Editing a nanobody against a KaiC domain-containing protein

The target is a KaiC domain-containing protein, or possibly one domain of it: MNEMELNQVRHPKKQALQTNISGFDALFNDGGIPTGSTVLIAGSTGTGKSTLCRQICYNALKSGSRCMYVSFEESKQQIMESMQSFGWNVSEFVESGQFVIQNINPLDILRMKFGSLGGSGSATELSSKVKPLVIPTELNPEIIVVDSLSAIIAASLTKEKNYRVYLQQLFSFFKDTKATSLLVTETGPIPIRFSESGIEEFLADGIIVLYNIQKTEGKVNALEVLKMRYGQHSKHIVEMNITQNGIEVFPDRNITI

The starting nanobody, numbered sequentially rather than by an antibody scheme, is: DVQLVESGGGLVQPGGSLRLSCAASGFIFKDYTMGWFRQAPGKEREFIGAISSRGGSPYYAVSEKGRFTISRDNSKNTLYLQMNSLRPEDTAVYYCAAVQRRRIGGGYKYTEYWGQGTLVTVSS

A model of the two together, with the target as the first chain:
Amino acid sequence: MNEMELNQVRHPKKQALQTNISGFDALFNDGGIPTGSTVLIAGSTGTGKSTLCRQICYNALKSGSRCMYVSFEESKQQIMESMQSFGWNVSEFVESGQFVIQNINPLDILRMKFGSLGGSGSATELSSKVKPLVIPTELNPEIIVVDSLSAIIAASLTKEKNYRVYLQQLFSFFKDTKATSLLVTETGPIPIRFSESGIEEFLADGIIVLYNIQKTEGKVNALEVLKMRYGQHSKHIVEMNITQNGIEVFPDRNITI
Amino acid sequence: DVQLVESGGGLVQPGGSLRLSCAASGFIFKDYTMGWFRQAPGKEREFIGAISSRGGSPYYAVSEKGRFTISRDNSKNTLYLQMNSLRPEDTAVYYCAAVQRRRIGGGYKYTEYWGQGTLVTVSS
Repeated sequence: MNEMELNQVRHPKKQALQTNISGFDALFNDGGIPTGSTVLIAGSTGTGKSTLCRQICYNALKSGSRCMYVSFEESKQQIMESMQSFGWNVSEFVESGQFVIQNINPLDILRMKFGSLGGSGSATELSSKVKPLVIPTELNPEIIVVDSLSAIIAASLTKEKNYRVYLQQLFSFFKDTKATSLLVTETGPIPIRFSESGIEEFLADGIIVLYNIQKTEGKVNALEVLKMRYGQHSKHIVEMNITQNGIEVFPDRNITI
Repeated sequence: DVQLVESGGGLVQPGGSLRLSCAASGFIFKDYTMGWFRQAPGKEREFIGAISSRGGSPYYAVSEKGRFTISRDNSKNTLYLQMNSLRPEDTAVYYCAAVQRRRIGGGYKYTEYWGQGTLVTVSS
């Protein structure tokens, strides 16, 4: 029995989030990312991780979905300007409250006490109202983006336990909200290699990796669905482009590394 | 052929204890992060905890209030879950899982194996 057959037997069927990004949804046999999944969006700097997440948000906003974007590195204005550079005007969605963009200082995250009753140990029964993210009470988002876990890792250089507790709380929180959550992270050589153990990859329902691959004719952007628990997906690394109008994916153009 | 075989499940009274084992074969056990999940009837699969390939302190889900202990024995290719102070809501099928992500060339190979599960029923 292969991994995909086992995953289908052991997980309830889920509806698909159609991203409406050209060629991307075709990588999933059920037509998109399983809704309610927590998915890592991984890659080195400049591979298009944030662009992918912002494009998913923009397309979902146009379809009436509610989205939340949490940034640890960029201001709300910087994110909106970046989206506008692709022709993705989100001003009306932000003004109406359909799209909530928050910029959070990662040091504030590391000072939080999560699930603590008396501050004993790594994980305890949650009796406080402290949460890893604050969602406005009227917003029930279908999509949450956290951009980027790398900022928290960098801020936590010698405090691996605090980062791991935050990560566990964040994953638990996403399961409770039932939103489709996209977590941006680095895959390159980072001096903070706390997660060589595979814990983030183990906790996530899916992993999408973006590449910049050196070829004879120059560098090629590529994308791979490395893991997805709630459905079958393409096993290939496929070509992608970052155009002036956003990302497009070519599911029939396989890349060999 | 890769196998993860859970054992040690069964019927236990509230307040009791069980020790689950997961025997692994067909892969290099010491190179994998190992973890426990459970799935109660009608619910989504729930993470319990994990222990890295290098050992060290296990990682536990927030909801596990210190009642569970995860350990591994690389010489026996076996993962363990000690469950104490069991309650009826702990009734579930318990699954062992193994994951590895390693760099190959310019990309990655991700491997994830699952056992078939062992039933734990906590009932008087």

All structures and binding effects here are inferred by computation, not observed in experiments.

Is the Y108S variant predicted to be a stronger or weaker binder than the starting design, our incumbent? Much weaker. Y108, in the binder's CDR3 loop, rests against target residues T187, V209, Y211 and L226. With serine there, the nanobody cannot be placed reliably on the target. Serine is probably too small and polar to cover this largely hydrophobic patch.

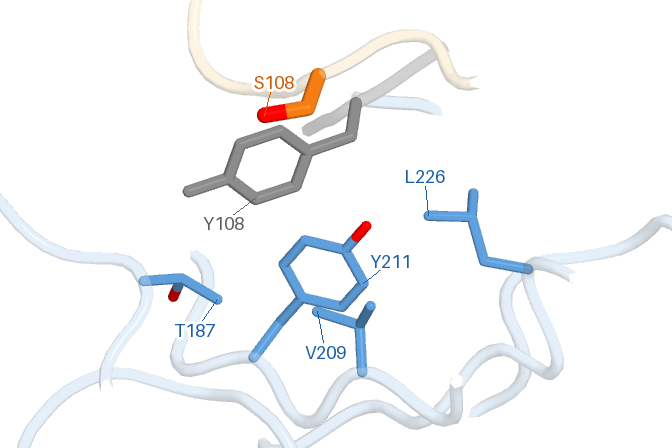
Y108S overlaid on the earlier pose, with the old side chain gray, the new one orange, and target residues T187, V209, Y211 and L226 blue. Dashes in these pictures mark polar contacts in a single prediction; only those that persist from model to model count as bonds in the text.

Would T33Y+G107H+Y108N bind better or worse than the incumbent? Worse, by prediction. In the incumbent, T33 in CDR1 hydrogen-bonds to the target's S197 backbone and touches its F202, while G107 in CDR3 grazes target Y211 and I257. The variant has no dependable pose to compare. Losing the Y108 ring again is a plausible cause, though either other edit could contribute.

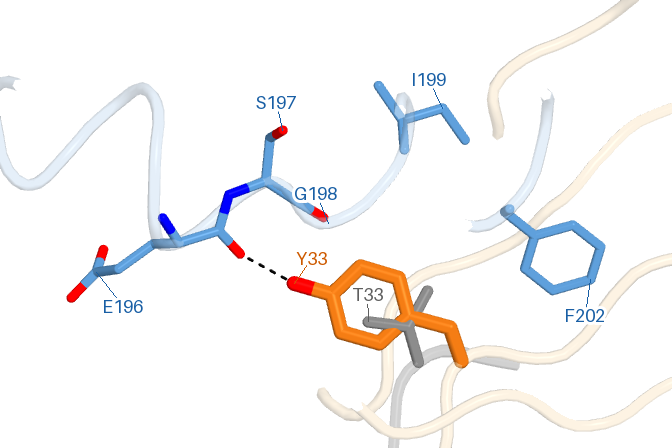
T33Y beside target residues S197, G198, I199 and F202.

Is predicted binding lost with Y59I? No, it's preserved. Y59 in CDR2 leans on target I199. Isoleucine keeps that contact and adds target Q168, while the binder's V62 loses its own contact with Q168. The aromatic ring seems dispensable, but a tie leaves the incumbent in place.

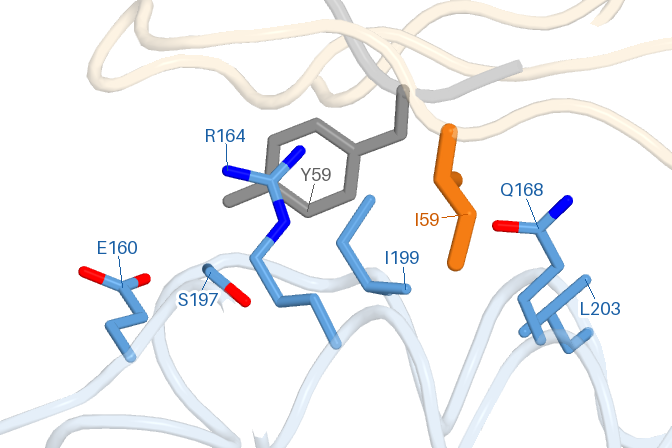
Y59I with target residues R164, Q168, I199 and L203.

Would you expect Y59M to help this binder engage the target? No, modelled engagement is about the same. Flexible methionine reaches beyond target I199 to R164, L167, Q168 and L203. The wider reach brings no clear benefit, for reasons the contacts don't reveal, and the edit is not kept.

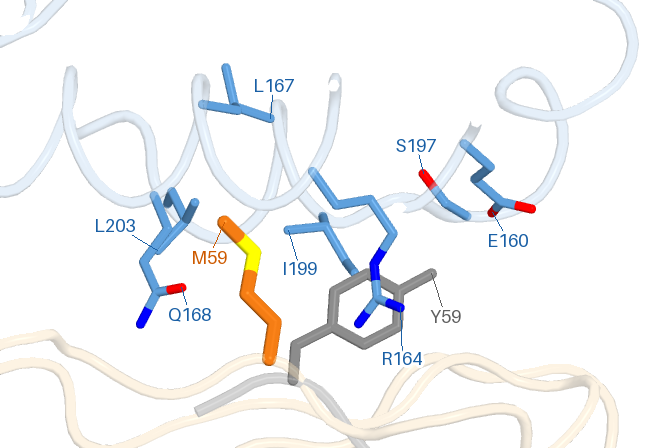
Y59M among target residues R164, L167, Q168, I199 and L203.

Is the predicted effect of V99Y+R101H+Y110Q on affinity positive, negative, or null? Negative. Among these CDR3 edits, tyrosine at 99 keeps valine's contact with target F202 and adds E201 and K227. Histidine at 101 still touches target E201 but lacks arginine's salt bridge. Glutamine at 110 stays against target L226 and K227, losing the I207 contact and the hydrogen bond to K227. Together, the losses may outweigh the additions.

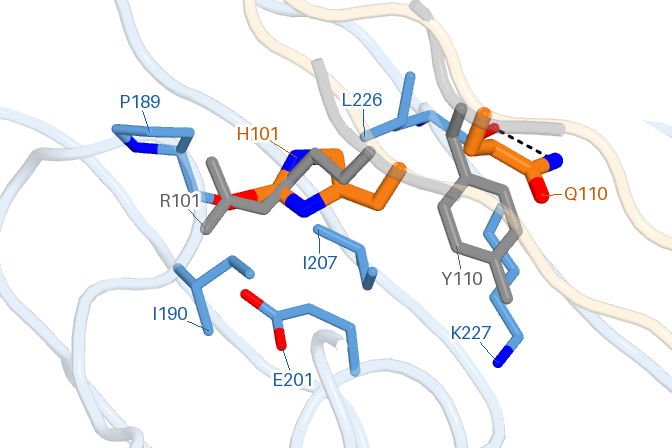
Y110Q and R101H near target residues E201, I207, L226 and K227.

Is T33V+G35T+Y59F a stronger or weaker binder than the incumbent? It is predicted to be far weaker. The incumbent's T33 and G35, both in CDR1, lie by target F202, the glycine only just reaching it, and its Y59 meets target I199. No convincing pose emerges for the variant. A polar threonine beside F202 might be costly, but the three edits are not separated here.

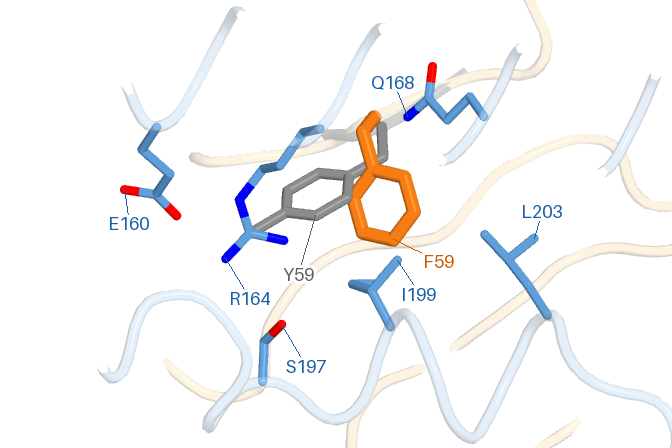
Y59F overlaid on the earlier pose, with target residues R164, Q168, I199 and L203.

Would T33V alone bind better or worse than the incumbent? Neither; computed binding is about the same. Valine resembles threonine in shape but has no hydroxyl, so it gives up the hydrogen bond to target S197 while touching G198 and F202. That bond appears expendable, and T33V by itself cannot explain the previous drop. The incumbent keeps T33.

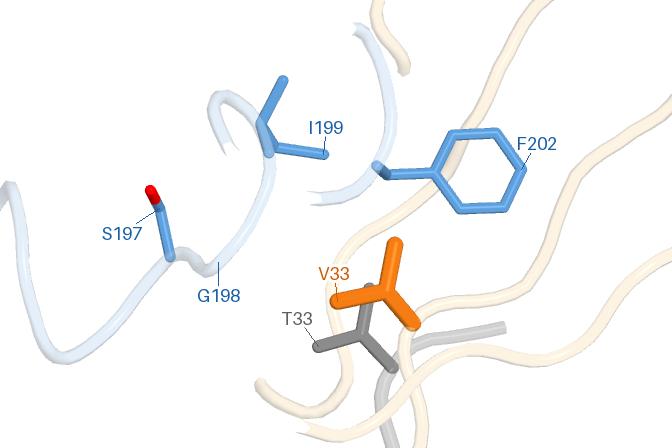
T33V with target residues S197, G198, I199 and F202.

Is binding lost with G107V? No, it's predicted to hold level. Where glycine only skims the target, valine settles against its Y211, I237 and I257. The binder also gains hydrogen bonds from its Y108 backbone to target Y211 and from its Q39 to the target's R10 backbone. These additions yield no clear advantage, so G107 stays.

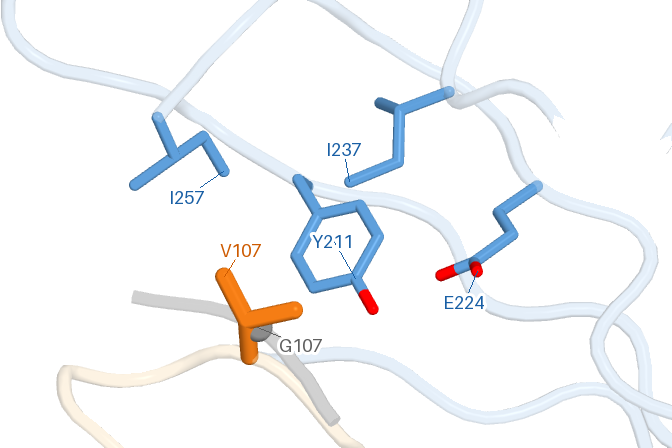
G107V next to target residues Y211, I237 and I257.

Would you expect G106N+Y108S+Y110F to help the binder engage? No, it should hinder engagement severely. In the incumbent's CDR3, G106 brushes target Y211 and I257, Y108 covers the hydrophobic patch, and Y110 hydrogen-bonds to target K227. The variant's placement is too uncertain to read contacts from. Y108S was very damaging alone and could suffice here, so we learn little about the other edits.

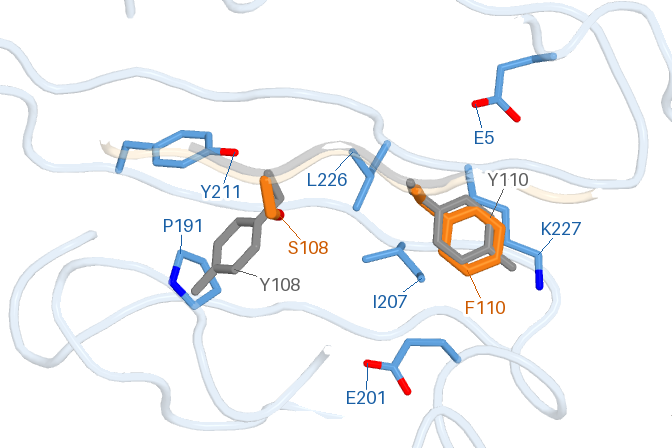
Y110F and Y108S with target residues E201, I207, Y211, L226 and K227.

Is the computed effect of R101Y on affinity positive, negative, or null? Essentially null. Tyrosine gives up the salt bridge with target E201, but still lies against that residue and also reaches L226. The new nonpolar contact may offset the lost charge pairing. The incumbent retains R101.

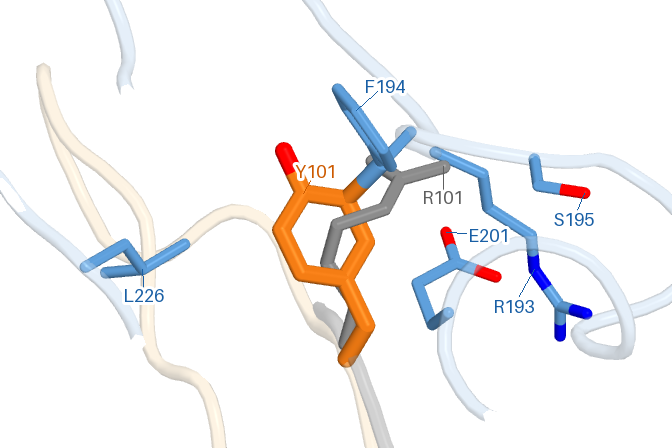
R101Y near target residues S195, E201 and L226.

Is G35I+R103I+T111D predicted to be a stronger or weaker binder than the incumbent? Much stronger, and all three edits carry forward. Isoleucine at 35 presses against target I199 and F202, where glycine offered almost nothing. In CDR3, R103 hardly reached target G188, whereas I103 contacts T187. Position 111 has no steady target contact before or after.

The pose also shifts. Binder Y108 gains a hydrogen bond to target E201, and binder F47 and V99 pick up target Q168 and G198, respectively. Losses include the salt bridge between binder E44 and target K14. Filling the space beside F202 with a hydrophobic side chain is an attractive explanation, but no variant isolates it.

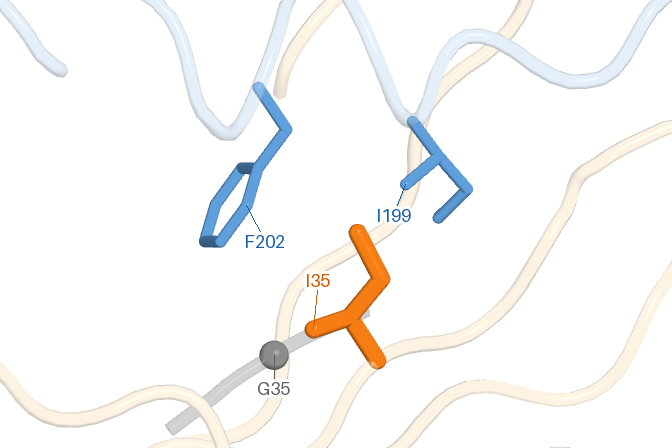
G35I with target residues I199 and F202.

Would Y59H bind better or worse than this new incumbent? Better, by prediction, and the edit is kept. In the shifted pose, Y59 touches target R164 and I199, while the smaller histidine keeps only R164. Binder I35 also loses target I199, and binder I103 eases away from target T187. Histidine may fit this partly polar spot more comfortably, but the contacts alone don't explain the gain.

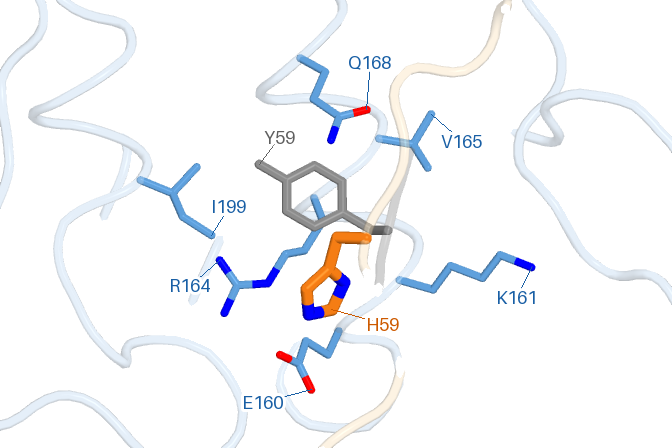
Y59H among target residues E160, R164, Q168 and I199.

Is binding lost with G107T+Y108P+Y110F? Yes, predicted binding falls sharply. The incumbent's G107 remains peripheral, but its Y108 now spans target A42, T187, V209 and L226 and hydrogen-bonds to E201 and, through its backbone, Y211. Its Y110 bonds to the target's F202 backbone. The variant finds no trustworthy pose. Proline removes the ring and constrains the loop, and phenylalanine at 110 lacks a hydroxyl, so several things may fail together.

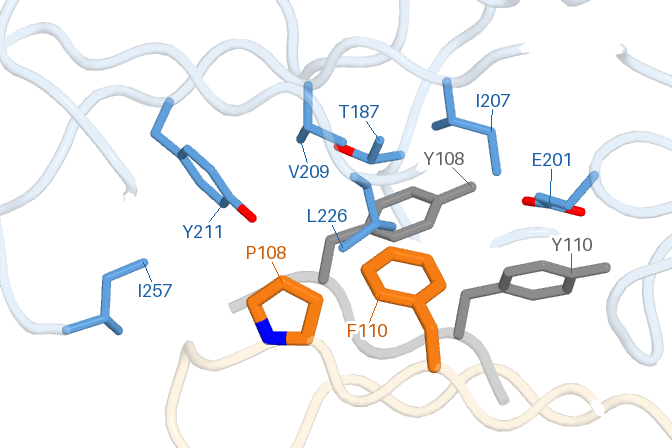
Y108P and Y110F overlaid on the earlier pose, with target residues T187, E201, I207, V209, Y211 and L226.

Would you expect R101L to help the binder engage? No, it should hinder engagement greatly. The salt bridge to target E201 disappears and the nanobody adopts a different pose, with leucine against target I153, L167 and F202 and its backbone bonded to T187. Arginine may help hold the incumbent's orientation. Since tyrosine was tolerated earlier, the need for a charge here seems to depend on the replacement or the surrounding design.

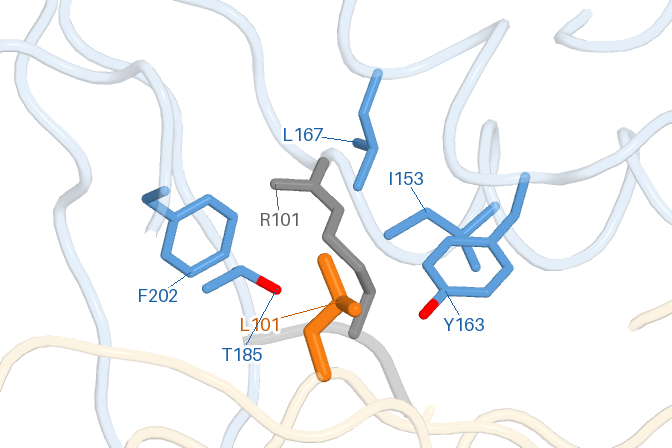
R101L with the old binder overlaid on the new pose, near target residues I153, L167, T185 and F202.

Is the predicted effect of H59W+R101Y+G106W on affinity positive, negative, or null? Strongly negative. The pose again differs: binder position 59 leaves target R164 for P106 and A151, position 101 leaves E201 for I153, L167 and T185, and position 106 moves from the fringe of Y211 and I257 to K227. The bulky tryptophans, the missing salt bridge or both could be responsible.

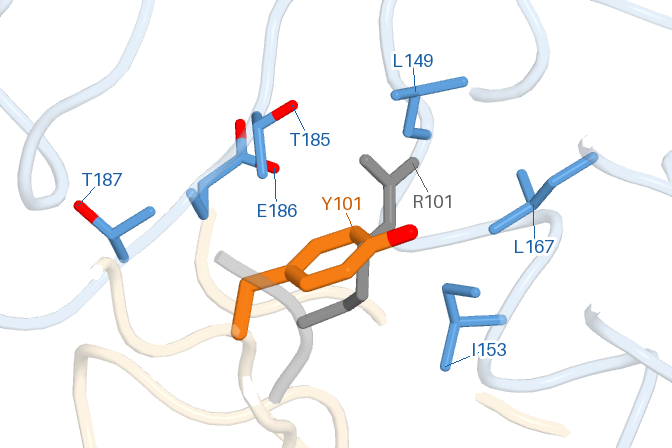
R101Y with the old binder overlaid on the new pose, near target residues I153, L167 and T185.

Is R54K+I103T+Y108F a stronger or weaker binder than the incumbent? Weaker, as modelled. R54 in CDR2 touches target I192 and forms a salt bridge with E196, while the shorter lysine holds no steady contact. Position 103 only grazes target T187 either way. Phenylalanine at 108 keeps much of the hydrophobic patch but cannot hydrogen-bond to target E201. The lost polar links may explain the decline, even though binder Y110 gains target L226 and K227 and binder E112 pairs with target R229.

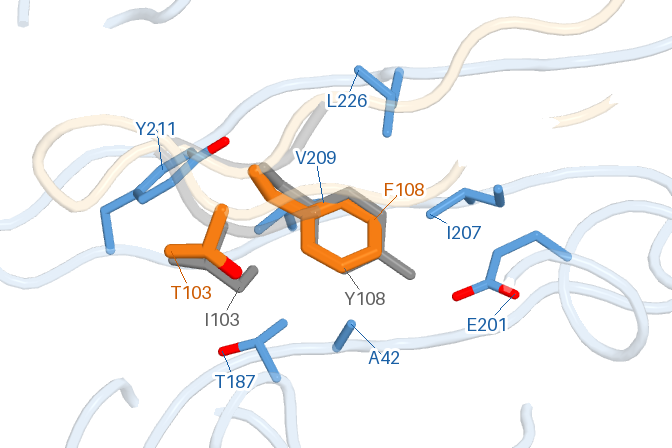
Y108F and I103T with target residues A42, T187, E201, V209, Y211 and L226.

The best design overall carries G35I+Y59H+R103I+T111D, has a confidently modelled interface, and is predicted to bind far better than the start: DVQLVESGGGLVQPGGSLRLSCAASGFIFKDYTMIWFRQAPGKEREFIGAISSRGGSPHYAVSEKGRFTISRDNSKNTLYLQMNSLRPEDTAVYYCAAVQRRIIGGGYKYDEYWGQGTLVTVSS

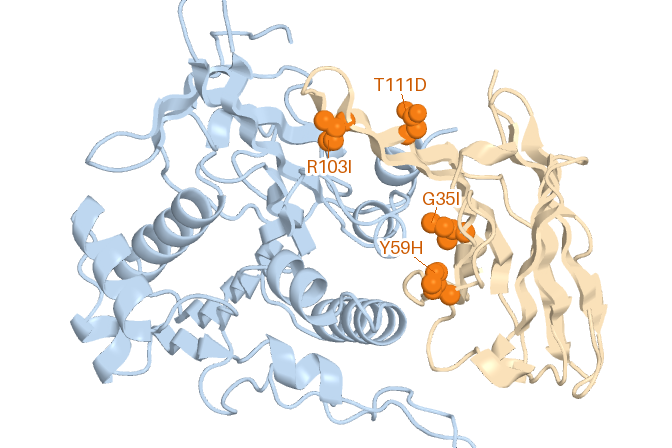
The final complex, with the target pale blue, the binder pale orange and the side chains that differ from the start as orange spheres.

The predictions favor a binder that surrounds the target's F202 with hydrophobic side chains, here I35, F37, A97, V99 and W114. They also favor tyrosine at binder position 108, its ring against target V209, Y211 and L226 and its hydroxyl available to E201. Every variant that replaces it fares worse, although only serine is tested alone.

Around that core, the favored design pairs binder R101 with target E201, R54 with E196 and E112 with K227, and keeps Y110 bonded to the target's F202 backbone. Histidine is preferred over tyrosine at binder position 59 in the final design, while positions 33 and 107 each tolerate valine in the starting one. The predictions argue against small residues or proline at 108, leucine at 101, and several bulky replacements at once. They also warn against counting on extra contacts, which do not by themselves mean stronger predicted binding.